# Side-chain replacements in a nanobody against a MIP18 family-like protein

The target is a bacterial MIP18 family-like domain-containing protein.

Target sequence: MDTVIRNKLAAVLDRVKDPENGMPVSEMGLVAGIKYKDAAHLFEIYFYPAEGAKACCVLLQMNAYSTMEKLIKEEMGKEFPYDKVIFKTA

Starting nanobody, numbered sequentially: QVQLQESGGGLVQAGGSLRLSCAASGNIFLIAVLGWYRQAPGKEREFVAAISFSGRANYADSVKGRFTISRDNAKNTVYLQMNSLKPEDTAVYYCASGYEYYWGQGTQVTVSS

Modelled complex:
Amino acid sequence: MDTVIRNKLAAVLDRVKDPENGMPVSEMGLVAGIKYKDAAHLFEIYFYPAEGAKACCVLLQMNAYSTMEKLIKEEMGKEFPYDKVIFKTA
Amino acid sequence: QVQLQESGGGLVQAGGSLRLSCAASGNIFLIAVLGWYRQAPGKEREFVAAISFSGRANYADSVKGRFTISRDNAKNTVYLQMNSLKPEDTAVYYCASGYEYYWGQGTQVTVSS
């Protein structure tokens, strides 16, 4: 993955934060990885499965997935306005 | 599927140093929190260190000042530099992604007195 794209992704993951506790997505352990499909102009963002989530933040993690997806998608659209974003389970 | 492979373990004298590596494989740009855990014989697996994609690190109190976690995002690789090793650091060291979601197979570290 290109260095410019990696830096933009890092910036997105640092500034998207859990609205309850302010923790950046980059520190939450929520996102496993990202694949980019060049031909489709598509980012696939992979989350860890909800099962096995760490107990300290279970309620937030269970309720926050759709919220975090929305926030990540919004910030990705600012950095990558011509690419699509979908979410998958790792 | 993410697969984690540790390397760099071995036998070292007390006061010595080792550097562990953990490489992730798969067709994925790995952006998870990566970490190291360890398990000594007859004990529960315990947290050692973790590092976020942006480079923020956290350590167990027992290793602060002696161990340093780092990562190379281009290589999907996390490192643990272990200095001032003690016999109490003897354990199998496991690489983990997403804190405790996925585990490597482990690498043995043995610190002799």

All structures and outcomes here are predictions from a structural model, plausible but untested by experiment.

## Design 1: S54→V

With S54→V in CDR2, the modelled interaction gets stronger. Serine only grazes target D14, whereas valine packs against both A10 and D14, probably covering this helix face better with its branched, nonpolar side chain. Binder R56 also gains a salt bridge to D14. This design becomes the parent.

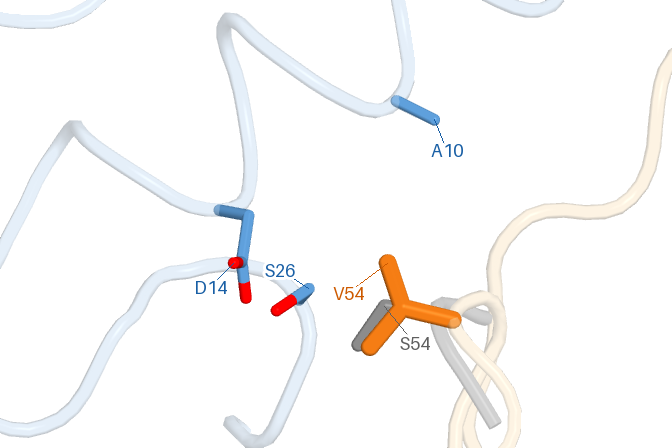
S54→V beside target A10, D14 and S26, with the old side chain gray, the new one orange and target residues blue. These views use one predicted model apiece and draw its polar contacts as dashes; the text follows the consensus of the predictions, so the two can differ.

## Design 2: I31→P + V54→Y + R56→Y + Y101→Q

The calculation strongly disfavors I31→P + V54→Y + R56→Y + Y101→Q and finds no reliable binding arrangement. Proline lacks the backbone NH that may support the parent's hydrogen bond from I31 to target A32, and tyrosine cannot reproduce R56's salt bridges to target D14 and E27. With all three CDRs altered, the cause cannot be isolated.

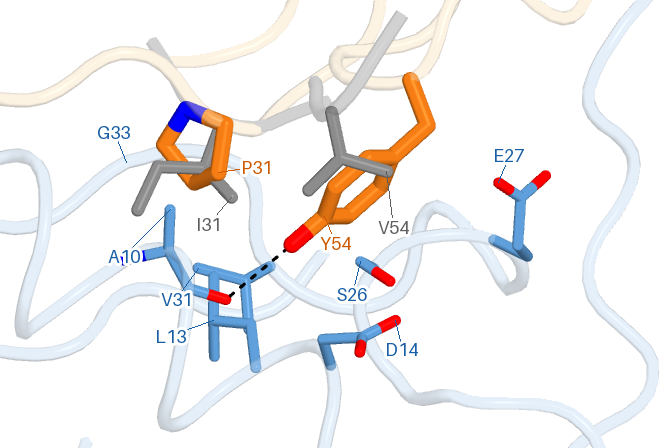
I31→P and V54→Y near target A10, L13, D14 and V31.

## Design 3: F29→E + S97→F

F29→E + S97→F ranks worse than the parent. In CDR1, glutamate gives up phenylalanine's packing on target M1 and R6 and contacts K35 and the Y36 backbone instead. In CDR3, phenylalanine packs on target A32 and Y48 but lacks serine's hydrogen bond to Y48. The nanobody shifts, and its I31 loses the backbone bond to target A32. Either replacement could be responsible.

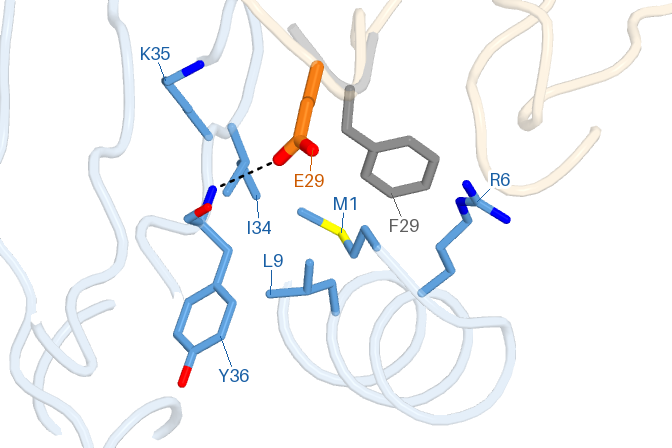
F29→E near target M1, R6, K35 and Y36.

## Design 4: F29→L + V33→T

A much weaker binder is expected from F29→L + V33→T, for which the model cannot settle on a complex. Leucine removes the ring that lies on target M1 and R6, while threonine adds a hydroxyl where valine packs on target E27. Both changes look conservative, but together they are poorly tolerated.

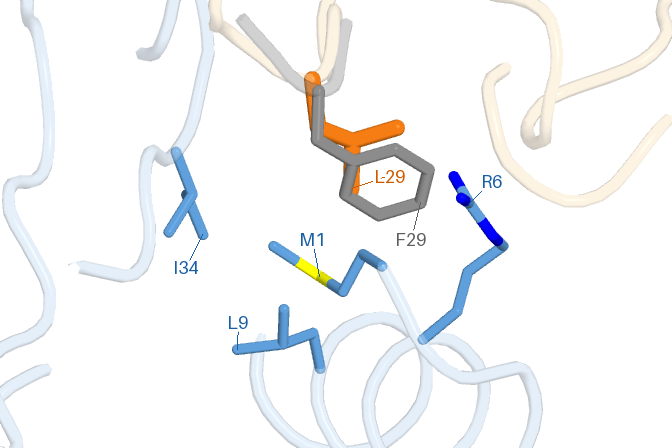
F29→L near target M1, R6, L9 and I34.

## Design 5: I28→F

I28→F in CDR1 is favored by the calculation. Isoleucine packs on target K35 and Y46; phenylalanine keeps these and extends to A32, G33, I34 and A90. A broad ring probably suits this strand surface because G33, having no side chain, leaves room to lie flat. F28 is carried forward.

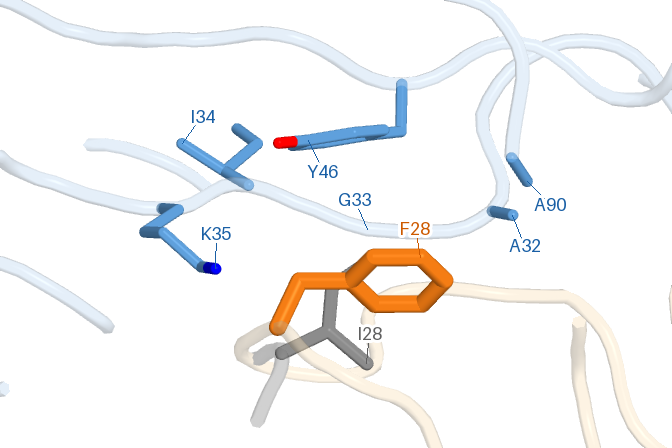
I28→F with target A32, G33, I34, K35, Y46 and A90.

## Design 6: F28→Y + F29→Y

The modelled interaction weakens with F28→Y + F29→Y. Binder Y28 no longer packs on target A32, I34 or A90. Y29 keeps the backbone bond to target I34 but moves from M1 and R6 to I5 and L9. Neither added hydroxyl finds a hydrogen-bond partner on the target, so one or both may displace a ring without compensation.

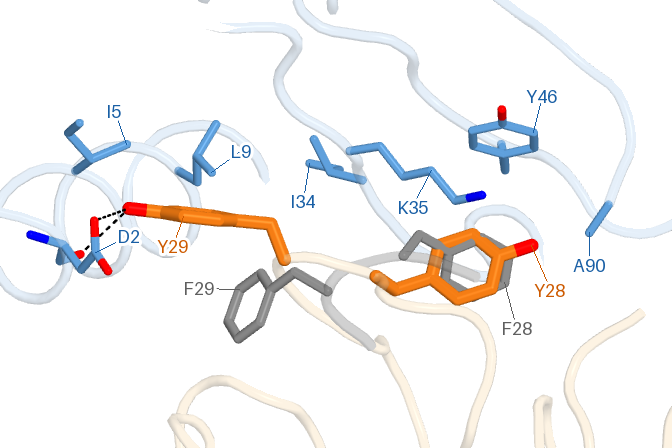
F28→Y and F29→Y near target I5, L9, I34, K35 and Y46.

## Design 7: L30→I + F53→Y

L30→I + F53→Y ranks better and becomes the parent. In CDR1, isoleucine brushes target A32 and G33 just as leucine does. In CDR2, tyrosine packs on target A10 just as phenylalanine does. These contacts do not explain the gain.

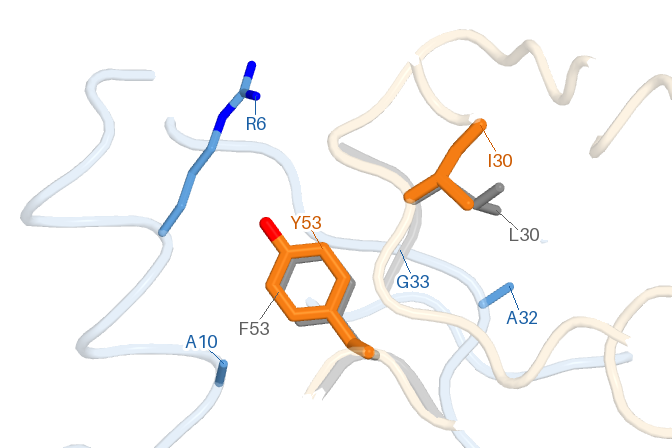
L30→I and F53→Y near target R6, A10, A32 and G33.

## Design 8: F29→D

F29→D gives a weaker predicted binder. Aspartate keeps the backbone bond to target I34 and adds a hydrogen bond to the Y36 backbone, but loses the ring's packing on R6, L9 and I34. Binder I31 also leaves target L9 and A10. A small, charged side chain appears to be a poor match for this largely nonpolar patch between helix and strand.

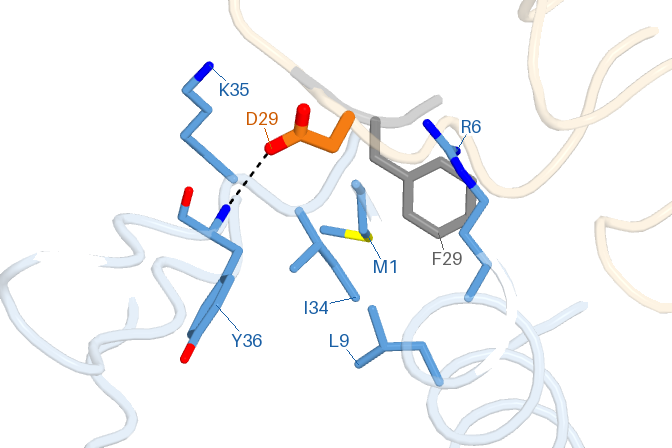
F29→D near target M1, R6, L9, I34 and Y36.

## Design 9: F29→D + A32→V

F29→D + A32→V is disfavored relative to the parent. Aspartate now forms a salt bridge with target K35, and the CDR1 valine reaches target S26 and V31. Binder I30 gains contacts with target M1, L9 and I34, while binder I31 loses L9, A10 and L13. The new contacts seem insufficient to offset the missing ring.

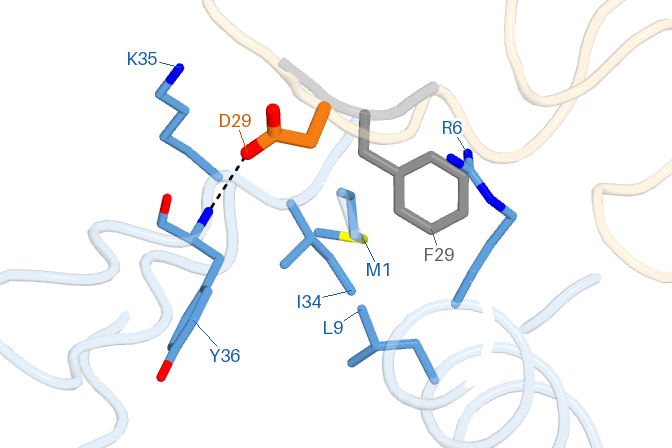
F29→D near target M1, L9, I34 and K35.

## Design 10: I30→W

I30→W ranks far worse. Tryptophan packs on target A32, which isoleucine only skims, but binder F28 loses target Y46 and binder I31 loses target I34. The bulky indole probably disturbs the seating of CDR1. A lightly engaged position does not necessarily have room to spare.

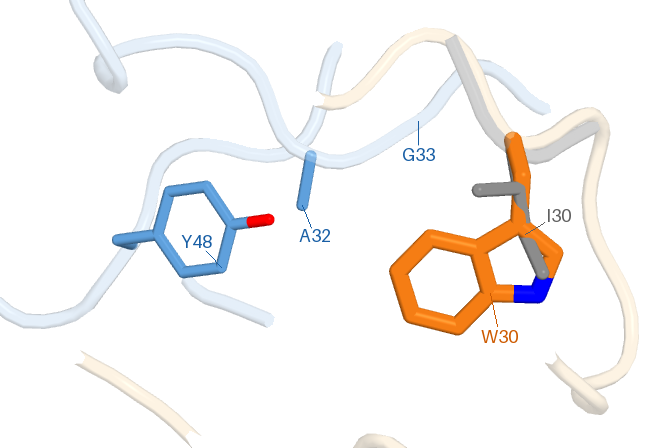
I30→W near target A32, G33 and Y48.

## Design 11: I31→P

With I31→P alone, the modelled interaction gets much weaker, and no dependable complex emerges. The parent's isoleucine packs on target L9, A10, L13 and I34 and bonds backbone to backbone with target A32. Proline removes the NH and restricts the loop's shape, so it probably disrupts this pairing. It could be enough to explain design 2.

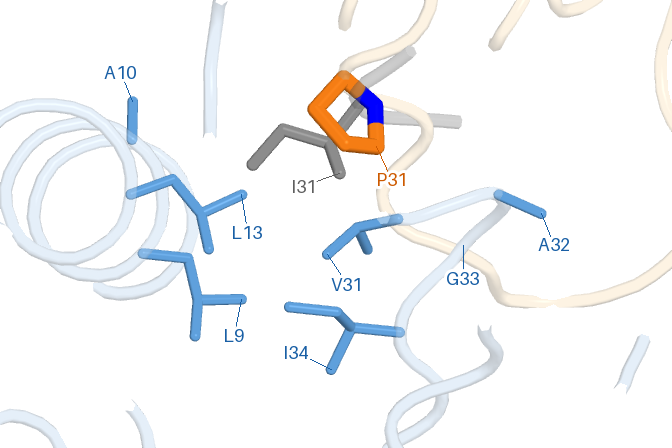
I31→P near target L9, A10, L13, A32 and I34.

## Design 12: I31→T

I31→T leaves the predicted interaction about the same, and the parent stays. Threonine loses target L9 and A10 but keeps L13, I34 and the backbone bond to A32. Comparison with proline suggests that backbone pairing and a β-branched shape matter more here than isoleucine's full reach.

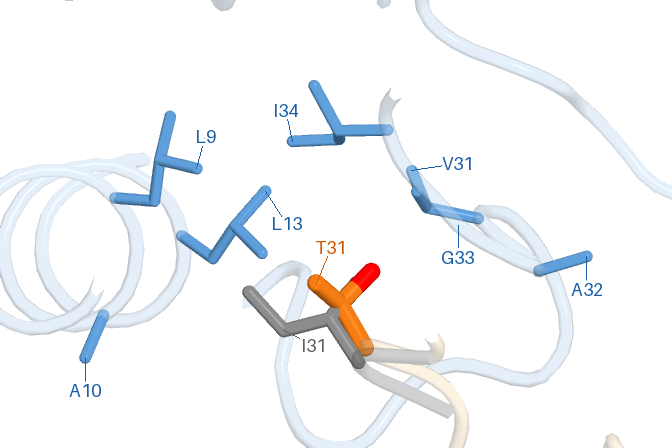
I31→T near target L9, A10, L13, A32 and I34.

## Design 13: I31→N + A32→G + S52→A + E100→I

I31→N + A32→G + S52→A + E100→I is expected to be a much weaker binder. Asparagine loses isoleucine's packing and backbone bond, although the neighboring glycine now bonds to target A32. Position 52 stays marginal. In CDR3, I100 packs on target A53, K54 and A55, while binder Y101 loses target P49 and A53. Loosening of CDR1 is a plausible cause, but not the only one.

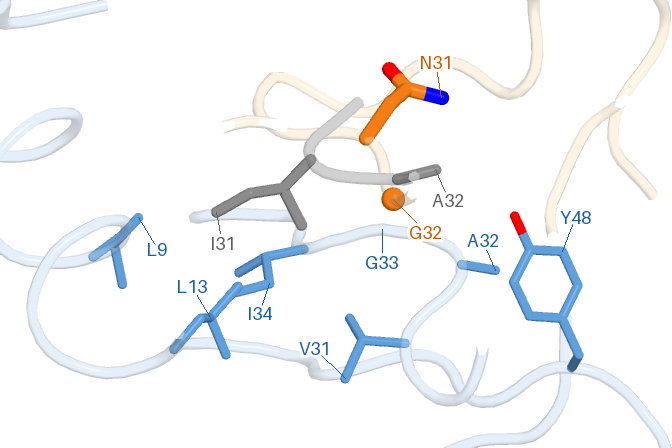
I31→N and A32→G near target L9, L13, A32 and I34.

## Design 14: F29→Y + I30→G + R56→K + Y99→H

F29→Y + I30→G + R56→K + Y99→H ranks far below the parent, with no trustworthy placement on the target. Glycine may make CDR1 too flexible. The parent's R56 and Y99 both engage target E27, through a salt bridge and a backbone hydrogen bond, and lysine and histidine may not reproduce that geometry. Their separate effects are unknown.

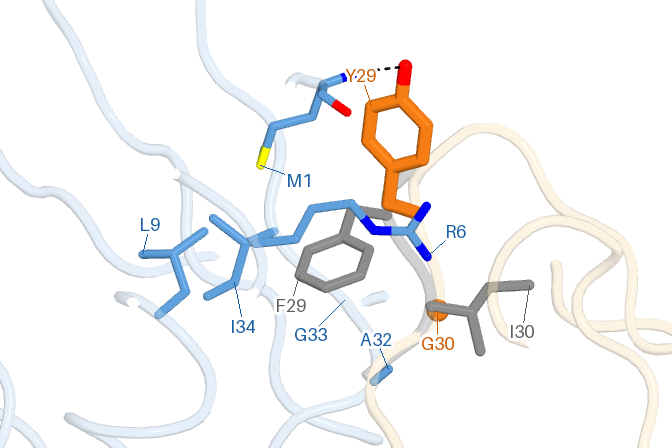
F29→Y and I30→G near target R6, L9, G33 and I34.

## Design 15: A32→V + V33→I + Y53→F + E100→G

The calculation favors A32→V + V33→I + Y53→F + E100→G, and all four are carried forward. Valine extends alanine's packing on target A32 to S26 and V31 and bonds to the A32 backbone. Binder I33 stays on target E27, F53 adds target R6 to A10, and G100 makes little contact. Binder F29 trades target M1 for D2, I5 and Y36, while F28 loses target A32 and A90. Closer nonpolar packing may explain the gain, though no single replacement can be credited.

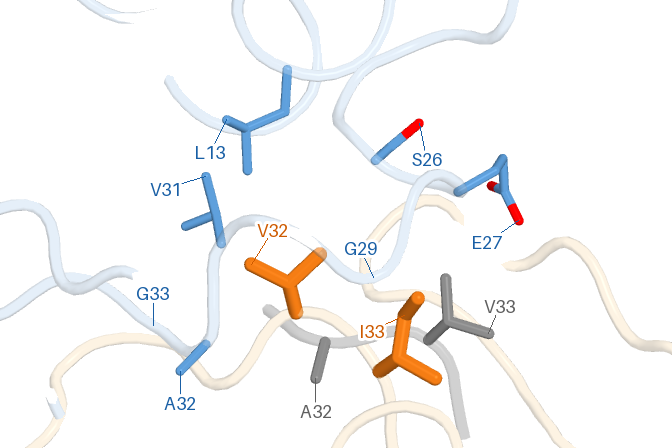
A32→V and V33→I near target S26, E27, V31 and A32.

## Design 16: S52→N + S97→Y + G98→R + Y102→R

S52→N + S97→Y + G98→R + Y102→R greatly weakens the modelled interaction. Binder N52 adds a bond to the target S26 backbone, and R98 adds one to the E27 backbone. However, Y97 lacks serine's hydrogen bond to target Y48, and R102 loses tyrosine's hold on target Y48 and A90. Binder Y99 also loses its bond to target E27. The new polar contacts apparently cannot make up for the disrupted CDR3 fit.

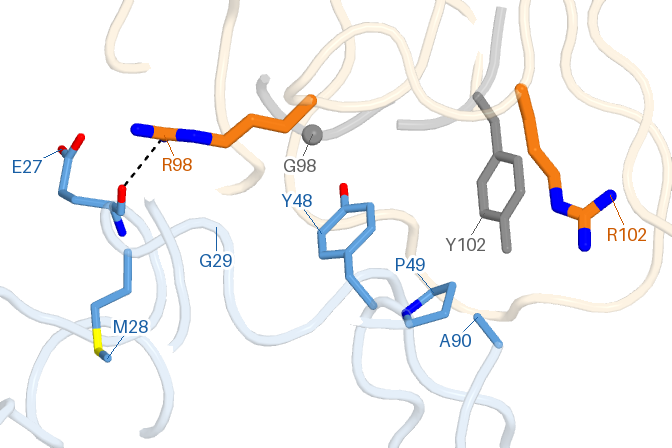
G98→R and Y102→R near target E27, G29, Y48 and A90.

## Design 17: V32→R

V32→R is strongly disfavored, leaving the nanobody's position uncertain. The parent's valine sits against target S26, V31 and A32, beside its own backbone bond to the strand. A long, charged arginine probably cannot fit there, even with acidic target E27 nearby.

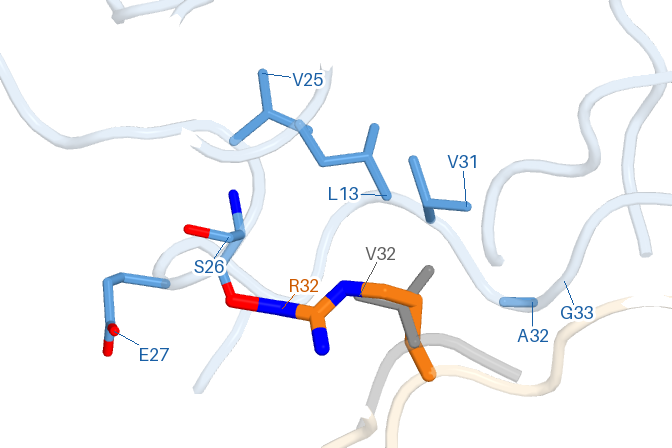
V32→R near target S26, E27, V31 and A32.

## The resulting nanobody

Design 15 is the best overall. It ranks far better than the start and has a confidently predicted interface. Its net replacements are I28→F + L30→I + A32→V + V33→I + S54→V + E100→G, with position 53 back at phenylalanine.

Final sequence: QVQLQESGGGLVQAGGSLRLSCAASGNFFIIVILGWYRQAPGKEREFVAAISFVGRANYADSVKGRFTISRDNAKNTVYLQMNSLKPEDTAVYYCASGYGYYWGQGTQVTVSS

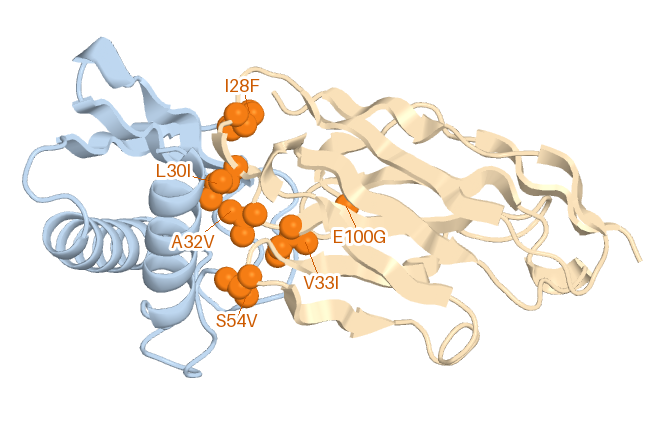
The final complex, with the target pale blue, the binder pale orange and side chains that differ from the start as orange spheres.

## What the target wants from a binder

The predictions favor a CDR1 that pairs its backbone with target A32 and I34 and surrounds those bonds with nonpolar packing. Phenylalanine suits binder position 28, over target G33, K35 and Y46, and position 29, against the helix at target I5, R6 and L9. Compact, branched side chains suit positions 30 to 33. In the final model, I30 packs on target R6, L9 and I34, and V32 on target S26, V31 and A32.

In CDR2, the favored designs place an aromatic ring at 53 and valine at 54 against target A10, with R56 bridging target D14 and E27. In CDR3, they keep small S97 and G98 hydrogen-bonded to target Y48, flanked by Y101 and Y102, while Y99 bonds to the target E27 backbone. Apart from position 54, these CDR2 and CDR3 preferences are less certain because the residues change only in combinations.

The clearest things to avoid are aspartate at binder position 29, tryptophan at 30, proline at 31 and arginine at 32. Added polar contacts do not rescue the predictions when they come at the expense of established packing.